The target is a Gfo/Idh/MocA family oxidoreductase from Bacillales, possibly just one domain of it: MLTIAFIGFGKSVVNYHLPYIERRSNIRVKSIFRREEDRIGDTDRENWYPSIHFTTTLQDVLQDSEIDLIVVSTHVDSHAHYAKLALKAGKHVLVEKPFTSLVEEAEEIFAIAKEKNLIAMSNQNRRYALENRVV

The starting binder is a nanobody, numbered sequentially along its chain: QVQLQESGGGLVQAGGSLRLSCAASGNVDSSFAMGWYRQAPGKEREFVAGIAGEATKYADSVKGRFTISRDNAKNTVYLQMNSLKPEDTAVYYCAAFDPYTGDEYWGQGTQVTVSS

Predicted structure:
Amino acid sequence: MLTIAFIGFGKSVVNYHLPYIERRSNIRVKSIFRREEDRIGDTDRENWYPSIHFTTTLQDVLQDSEIDLIVVSTHVDSHAHYAKLALKAGKHVLVEKPFTSLVEEAEEIFAIAKEKNLIAMSNQNRRYALENRVV
Amino acid sequence: QVQLQESGGGLVQAGGSLRLSCAASGNVDSSFAMGWYRQAPGKEREFVAGIAGEATKYADSVKGRFTISRDNAKNTVYLQMNSLKPEDTAVYYCAAFDPYTGDEYWGQGTQVTVSS
């Protein structure tokens, strides 16, 4: 069983990721982190997912030992920030395209992943290969 | 393709109880999230309770007084409403959500009136 958390709750999460995961018996979503500002006037969508813990406290995701993989689904300018935090917390990370704004950011992410023996990937052709490597 | 029919509404004194039922028919199964919303006159529709699998969620205003449950064999969702208050007076709508398609389905609603 691969346990996933999301950083971000935008259209790609609702329209692509959550429907795909629902079709899989070996993957579950435990938590979704949203910034407080992103929830203003937009909390009704959370009510369709009673099994998911929605939080505005990032440490609820980073410090949860049950979470194997964090999917970063935010604006590209924050991808590197969240990816590095996930890796430093011992989590594999999948970052939605584009991977980062700057090449230096991608290099940092891969260096941390290599040092910690963790996987960092984009959601292009490798998104679901991770479930075969982690489980 | 999914039809939802509410029942069990009515008039009740404050402090009383009612049990709402929502029978689902058509292409619905246990993977659907199901729940209850309500709308009082002049107010926006608001979430009351939801269930997906064994997980439940409640609006703060009803926690401890209302209990949602599901009978998968009957494709029916229940809302047990205890300690009713006049503020609970509303039309209660059953809702279902298909997690594969993102489609939402809504019932016609049932009136609950709580007299003081």
């Amino acid at each position: 069983m691969l346990t996933i958390a999301f950083i971000g709750f935008g259209k790609s999460v609702v329209n692509y990721h959550l429907p795909y995961i629902e079709r899989r018996s070996n993957i579950r979503v435990k938590s979704i982190f949203r910034r407080e500002e992103d929830r203003i006037g937009d909390t009704d969508r959370e009510n369709w997912y009673p099994s998911i813990h929605f939080t505005t406290t990032l440490q609820d995701v980073l410090q949860d030992s049950e979470i194997d993989l964090i999917v970063v689904s935010t604006h590209v300018d924050s991808h590197a920030h969240y990816a590095k935090l996930a890796l430093k917390a011992g989590k594999h990370v999948l970052v939605e395209k584009p991977f980062t704004s700057l090449v230096e950011e991608a290099e940092e992410i891969f260096a941390i992943a290599k040092e910690k023996n963790l996987i960092a990937m984009s959601n292009q052709n490798r998104r679901y290969a991770l479930e075969n490597r982690v489980v | 393709q999914v039809q939802l029919q509410e029942s069990g509404g009515g008039l009740v004194q404050a402090g009383g109880s009612l049990r709402l039922s929502c029978a689902a028919s058509g292409n619905v199964d246990s993977s659907f999230a199901m729940g209850w919303y309500r709308q009082a006159p002049g107010k926006e529709r608001e979430f009351v309770a939801g269930i997906a699998g064994e997980a439940t969620k409640y609006a703060d205003s009803v926690k401890g007084r209302f209990t949602i449950s599901r009978d998968n064999a009957k494709n029916t969702v229940y809302l047990q409403m205890n300690s009713l208050k006049p503020e609970d007076t509303a039309v209660y709508y059953c809702a279902a959500f298909d997690p594969y398609t993102g489609d939402e389905y809504w019932g016609q609603g049932t009136q609950v009136t709580v007299s003081s």

Every structure and binding outcome here is computed, and none is measured.

The site combines helical target residues, including Glu22, Arg23, Asn47 and Trp48, with a loop of Tyr49, Pro50 and Ser51. The binder's CDR2 meets Asn47, Pro50 and Ser51, while its CDR3 covers Trp48, Tyr49, Glu22 and Arg23. From its framework, Phe47 rests on Asn47 and Trp106 on Trp48. Every substitution below is in the binder, and the residues it touches are the target's.

The first step puts tyrosine in place of Thr56 and valine in place of Lys57, both in CDR2. Thr56 grazes Pro50, while Lys57 lies against Asn47 and Pro50 and hydrogen-bonds to Asn47. The variant is predicted to be a far worse binder than the starting design, which remains the running best. No reliable pose emerges, though losing the lysine's hydrogen bond is a plausible cause.

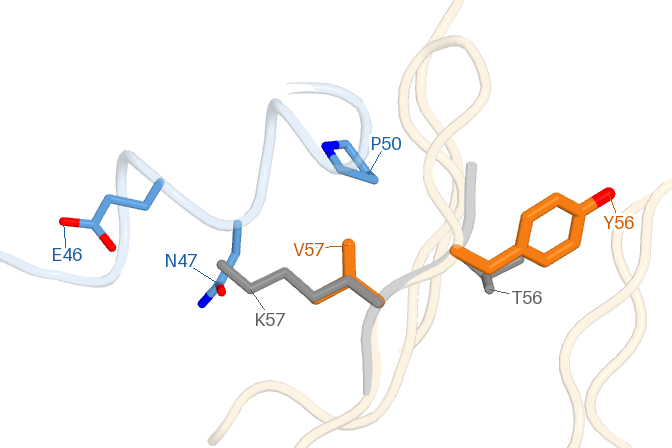
Valine in place of Lys57 and tyrosine in place of Thr56, laid onto the earlier pose, with old side chains gray, new ones orange and target Glu46, Asn47 and Pro50 blue. The close-ups each come from a single predicted structure, whose polar contacts are dashed; the text follows the consensus of the predictions, so the two can differ.

Next come arginine in place of Gly53 in CDR2, which has no lasting contact, and arginine in place of Ala96 in CDR3, which brushes Trp48. Versus the running best, this is the stronger predicted binder, and both substitutions are kept. Arg53 forms a salt bridge with Glu22, while Arg96 finds no steady partner. The charge pair is the likelier source of the gain, although the two are not tested separately.

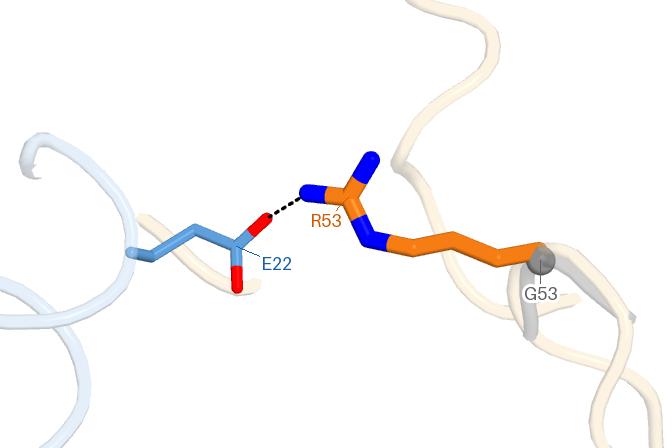
Arginine in place of Gly53, with target Glu22.

The third step tries threonine in place of Ser31, a CDR1 residue skimming Glu22, and methionine in place of Ala95, a CDR3 residue against Trp48. The modelled hold on the target is far looser, and the variant is dropped. It cannot be placed with confidence, so crowding of Trp48 by methionine is only a guess.

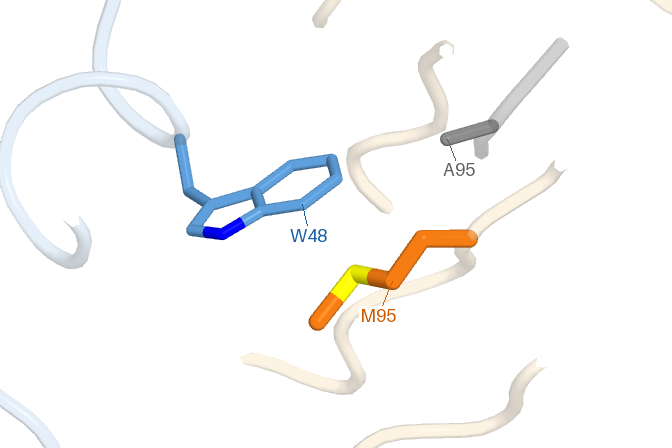
Methionine in place of Ala95, with target Trp48.

Now tyrosine goes in place of both Met34 in CDR1, which makes no steady contact, and Phe97 in CDR3, which sits against Trp48 and Tyr49. The variant is predicted to be a better binder and becomes the running best. Tyr97 keeps the packing and adds a hydrogen bond to Tyr49. Tyr34 just reaches Trp48, while the binder's framework Tyr37 loses its packing there. The added bond may explain the gain, but either substitution could contribute.

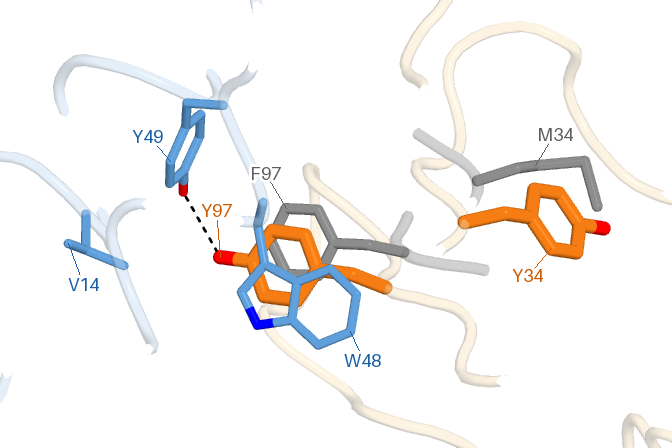
Tyrosines in place of Phe97 and Met34, with target Val14, Trp48 and Tyr49.

The fifth step returns methionine in place of Tyr34, at the edge of Trp48, and puts tryptophan in place of Tyr100, which lies along Glu22 and Arg23 from CDR3. Versus the running best, the variant is expected to be weaker, so both tyrosines stay. Met34 has no regular partner, and the binder's Tyr37 regains Trp48. Trp100 meets Pro19 and Arg23 but leaves Glu22, which may be part of the cost.

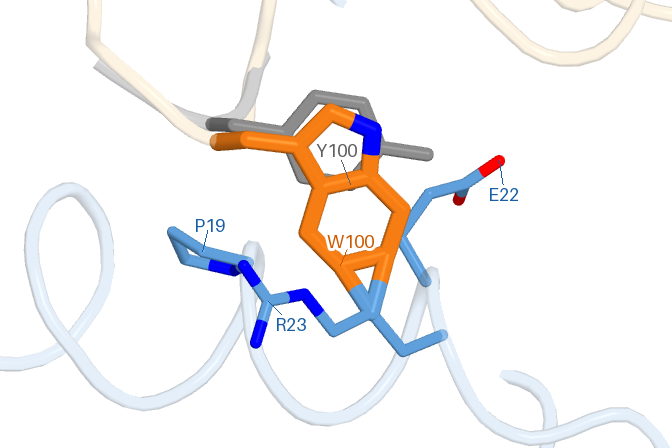
Tryptophan in place of Tyr100, with target Pro19, Glu22 and Arg23.

Then come valine in place of Gly35, a CDR1 residue hardly touching Trp48, and arginine in place of Tyr97, which contacts Trp48 and Tyr49 and hydrogen-bonds to the latter. The predicted hold is firmer, and both substitutions carry forward. Val35 packs against Trp48, as does Arg97, which retains the bond to Tyr49. The binder's Ala95 leaves Trp48, while its Tyr37 now rests on Asp44 and hydrogen-bonds to Asn47. Valine plausibly fills a gap, and arginine's long stem and polar tip seem to cover much of tyrosine's role.

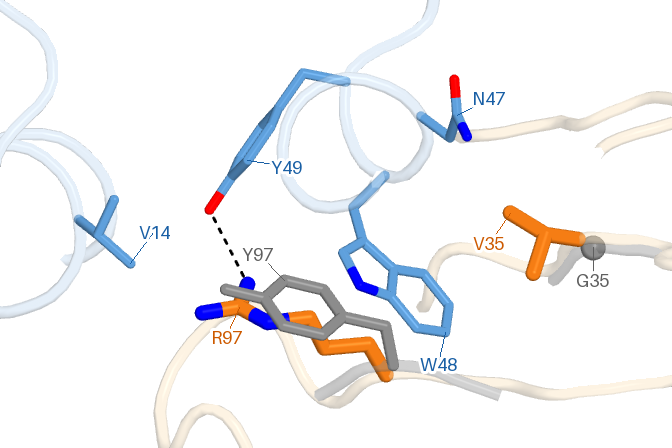
Arginine in place of Tyr97 and valine in place of Gly35, with target Val14, Asn47, Trp48 and Tyr49.

The seventh step sets phenylalanine in place of Pro99 and tryptophan in place of Tyr100. Both old CDR3 residues lean on Glu22, and Tyr100 also on Arg23. The variant is computed to be a far worse binder and is set aside. There is no trustworthy pose to inspect, but the added bulk, or the loss of proline's rigidity, may disturb the loop.

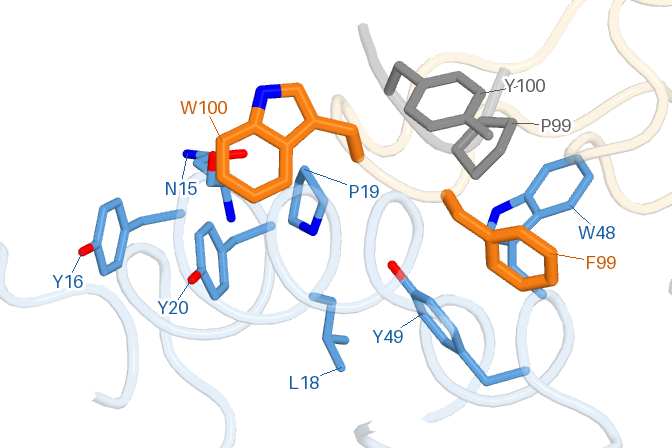
Tryptophan in place of Tyr100 and phenylalanine in place of Pro99, laid onto the earlier pose, with target residues including Pro19, Trp48 and Tyr49.

The next pair is serine in place of Ala33, a CDR1 residue now against Trp48, and glutamate in place of Ala55, a CDR2 residue against Pro50 and Ser51. Versus the running best, this is much the weaker predicted binder, and neither is kept. Its placement is uncertain. Both changes bring polar groups to places where a methyl group was packing, which may be unfavorable.

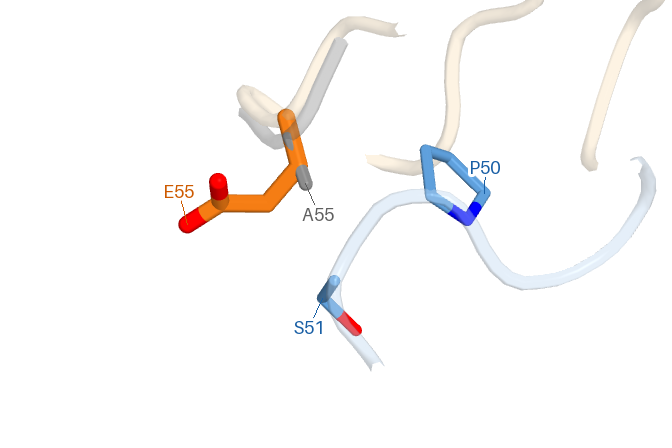
Glutamate in place of Ala55, with target Pro50 and Ser51.

The ninth step has arginine in place of Lys57, which bonds to Asn47 and touches Pro50, and asparagine in place of Tyr100, the ring on Glu22 and Arg23. The modelled hold is far looser, so the running best stands. Arg57 keeps Pro50 but trades Asn47 for hydrogen bonds to the backbone of Glu46 and Tyr49, and Asn100 hydrogen-bonds to Arg23. The binder's Tyr37 loses Asp44 and its Pro99 loses Glu22. The new bonds apparently do not repay the lost contacts.

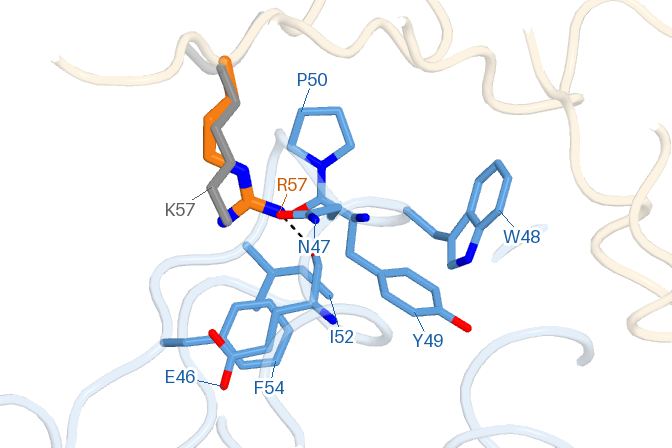
Arginine in place of Lys57, with target residues including Glu46, Asn47, Tyr49 and Pro50.

Histidine in place of Lys57 follows, with glycine in place of Arg97. The old residues hydrogen-bond to Asn47 and Tyr49 and rest on Pro50 and Trp48, respectively. The variant is predicted to bind far worse and is discarded. His57 keeps only Pro50, and Gly97 scarcely reaches Trp48. Both are probably too short to do the work of the side chains they replace.

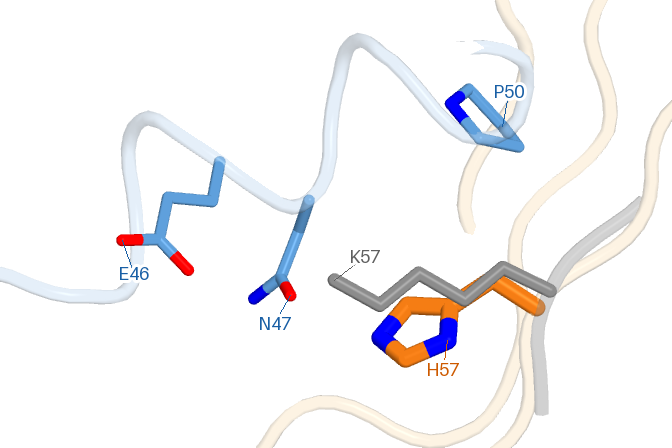
Histidine in place of Lys57, with target Glu46, Asn47 and Pro50.

The eleventh step puts alanine in place of Tyr100, over Glu22 and Arg23, and methionine in place of Glu104, a CDR3 residue beside Trp48. Versus the running best, the variant is expected to be far weaker and is not kept. Ala100 only brushes Pro19, while Met104 stays on Trp48. The binder's Tyr37 moves its hydrogen bond from Asn47 to Trp48 and packs there, as does Ala95, while Ala33 loses that contact. Uncovering Glu22 and Arg23 likely outweighs any gains.

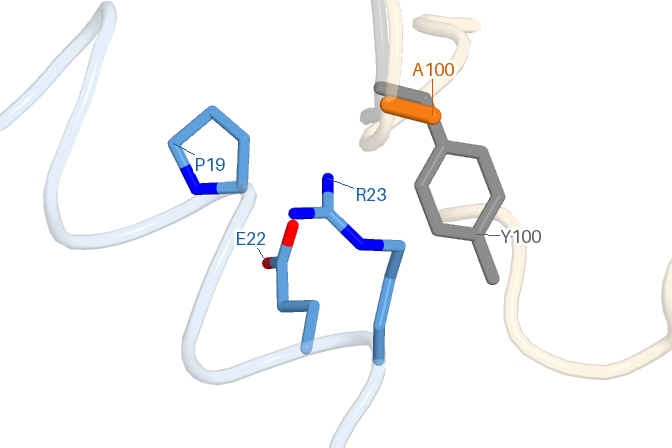
Alanine in place of Tyr100, with target Pro19, Glu22 and Arg23.

Next are tyrosine in place of Arg97 and asparagine in place of Glu104. Both old residues flank Trp48, and Arg97 bonds to Tyr49. The predicted hold is looser, leaving the running best unchanged. Both new residues keep Trp48, and Tyr97 packs and bonds with Tyr49. The binder's Ser31 gains Glu22, and its Ala95 and Trp106 gain Trp48 as Ala33 loses it. These contacts do not explain the decline.

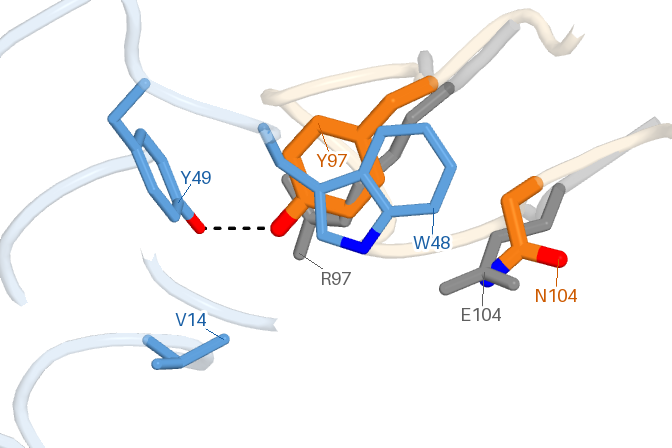
Tyrosine in place of Arg97 and asparagine in place of Glu104, with target Val14, Trp48 and Tyr49.

The thirteenth step tries alanine in place of Val35, on Trp48, and glycine in place of Ala52, a CDR2 residue on Pro50. The variant is modelled as a far worse binder and is dropped. Ala35 still meets Trp48, but Gly52 nearly loses Pro50, and the binder's Tyr37 lets go of Asp44 and Asn47. Trimming these small nonpolar groups seems to slacken the fit beyond the substituted positions.

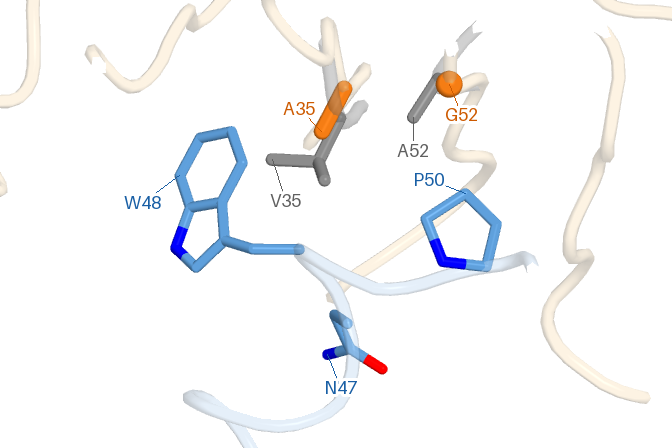
Alanine in place of Val35 and glycine in place of Ala52, with target Asn47, Trp48 and Pro50.

Asparagine then goes in place of both Ala33 and Arg97, which share Trp48, with Arg97 also bonding to Tyr49. Versus the running best, this is by far the weaker predicted binder, and it is rejected. No dependable pose results, but short polar amides are plausibly poor neighbors for the tryptophan's broad ring.

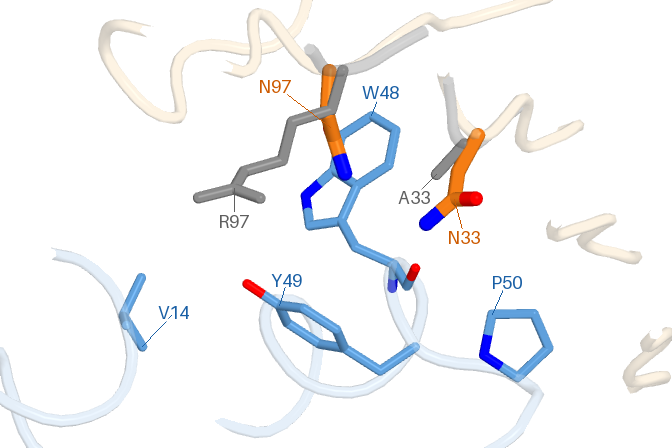
Asparagines in place of Arg97 and Ala33, laid onto the earlier pose, with target Val14, Trp48, Tyr49 and Pro50.

The fifteenth step brings tyrosine in place of Arg53, the salt-bridge partner of Glu22, and methionine in place of Tyr100, which spans Glu22 and Arg23. The computed hold is far looser, and neither substitution stays. Tyr53 makes no persistent contact and Met100 touches only Arg23. Both positions thus give up Glu22, a likely reason for the loss.

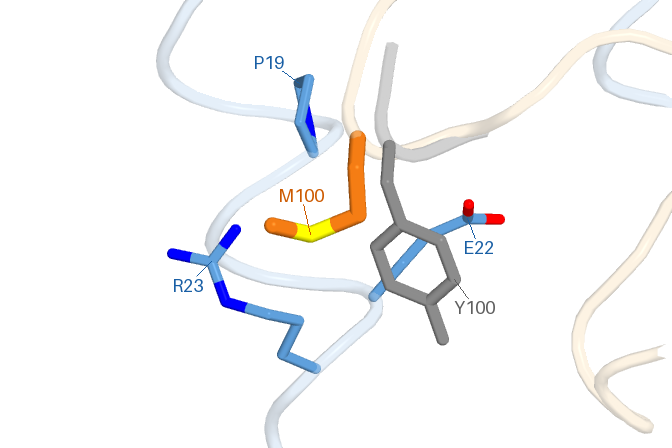
Methionine in place of Tyr100, with target Pro19, Glu22 and Arg23.

In CDR2, tyrosine goes in place of Gly50 and valine in place of Thr56, two residues that lightly touch the target's Pro50. The variant is predicted to be a far worse binder and is left behind. Its pose is unresolved, so the cause is too, although a ring may not fit where glycine sits.

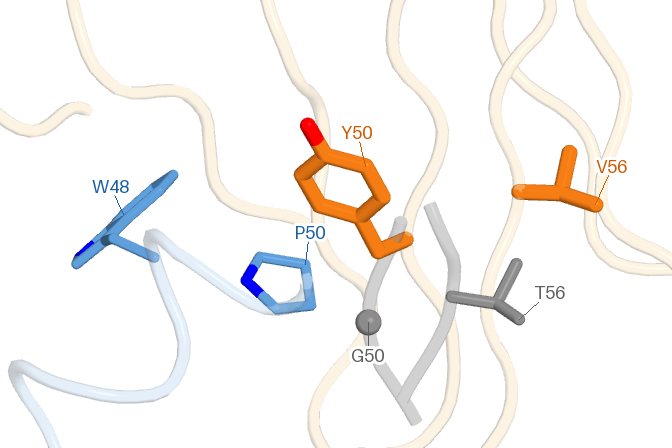
Tyrosine in place of Gly50 and valine in place of Thr56, with target Trp48 and Pro50.

The seventeenth step puts tyrosine in place of Ala33, against Trp48, and leucine in place of Arg97, which touches Trp48 and bonds to Tyr49. Versus the running best, the variant is expected to be weaker and is not adopted. Both new residues pack against Trp48 and Tyr49, Tyr33 hydrogen-bonds to Glu22, and the binder's Ala95 regains Trp48. The missing bond to Tyr49 may matter, but the contacts give no clear explanation.

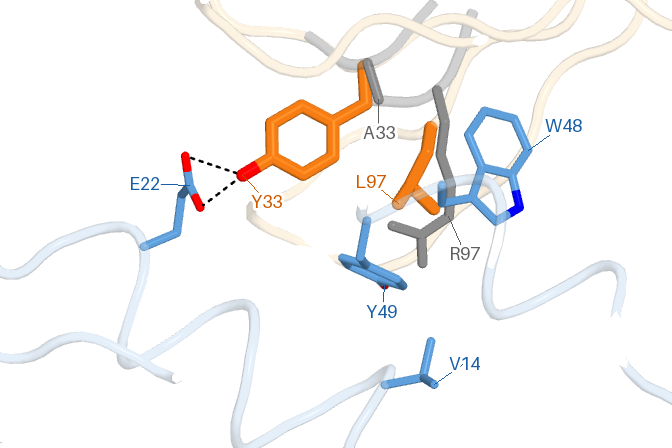
Leucine in place of Arg97 and tyrosine in place of Ala33, with target Val14, Glu22, Trp48 and Tyr49.

Another step pairs glutamine in place of Ser31, which grazes Glu22, with tryptophan in place of Arg53, which forms the salt bridge to it. The predicted hold is far looser, and the running best remains. Gln31 still only grazes Glu22, and Trp53 has no stable partner, pointing again to the lost charge pair.

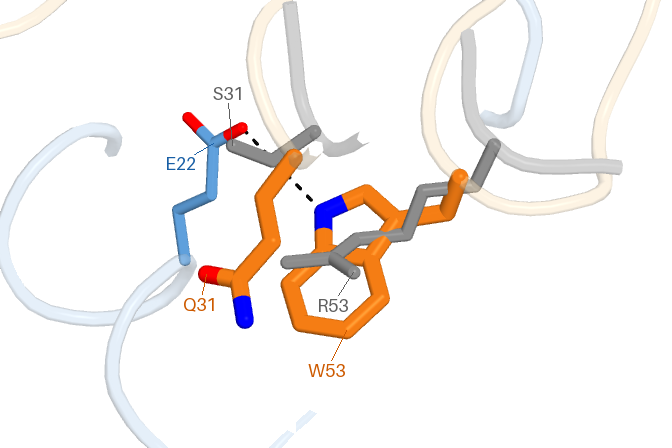
Tryptophan in place of Arg53 and glutamine in place of Ser31, with target Glu22.

The best design overall is the one from the sixth step: QVQLQESGGGLVQAGGSLRLSCAASGNVDSSFAYVWYRQAPGKEREFVAGIAREATKYADSVKGRFTISRDNAKNTVYLQMNSLKPEDTAVYYCARRDPYTGDEYWGQGTQVTVSS

It differs from the start by carrying Tyr34, Val35, Arg53, Arg96 and Arg97. It is predicted to bind far better, with moderate confidence in the modelled interface.

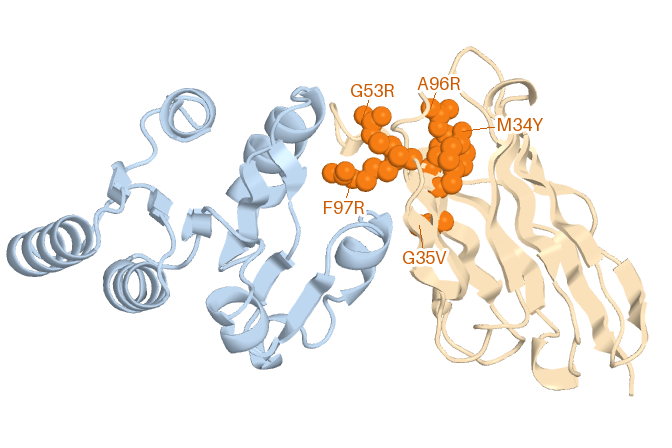
The final complex, with the target pale blue, the binder pale orange and side chains that differ from the start as orange spheres.

Because the substitutions come in pairs, preferences at single positions are inferences. The predictions favor a binder that surrounds the target's Trp48 with Ala33, Val35, Glu104 and a long side chain at 97 that also hydrogen-bonds to Tyr49. At the target's Glu22 and Arg23, they favor a positive charge at binder position 53, together with Pro99 and the ring of Tyr100. The target's Asn47 takes hydrogen bonds from the binder's Lys57 and Tyr37, while its Pro50 suits the small nonpolar Ala52 and Ala55. The predictions argue against aromatics at 53, short side chains at 97, small polar ones at 33, added bulk at 50 or 95, trimming 35 and 52 together, and replacing Lys57 or Tyr100.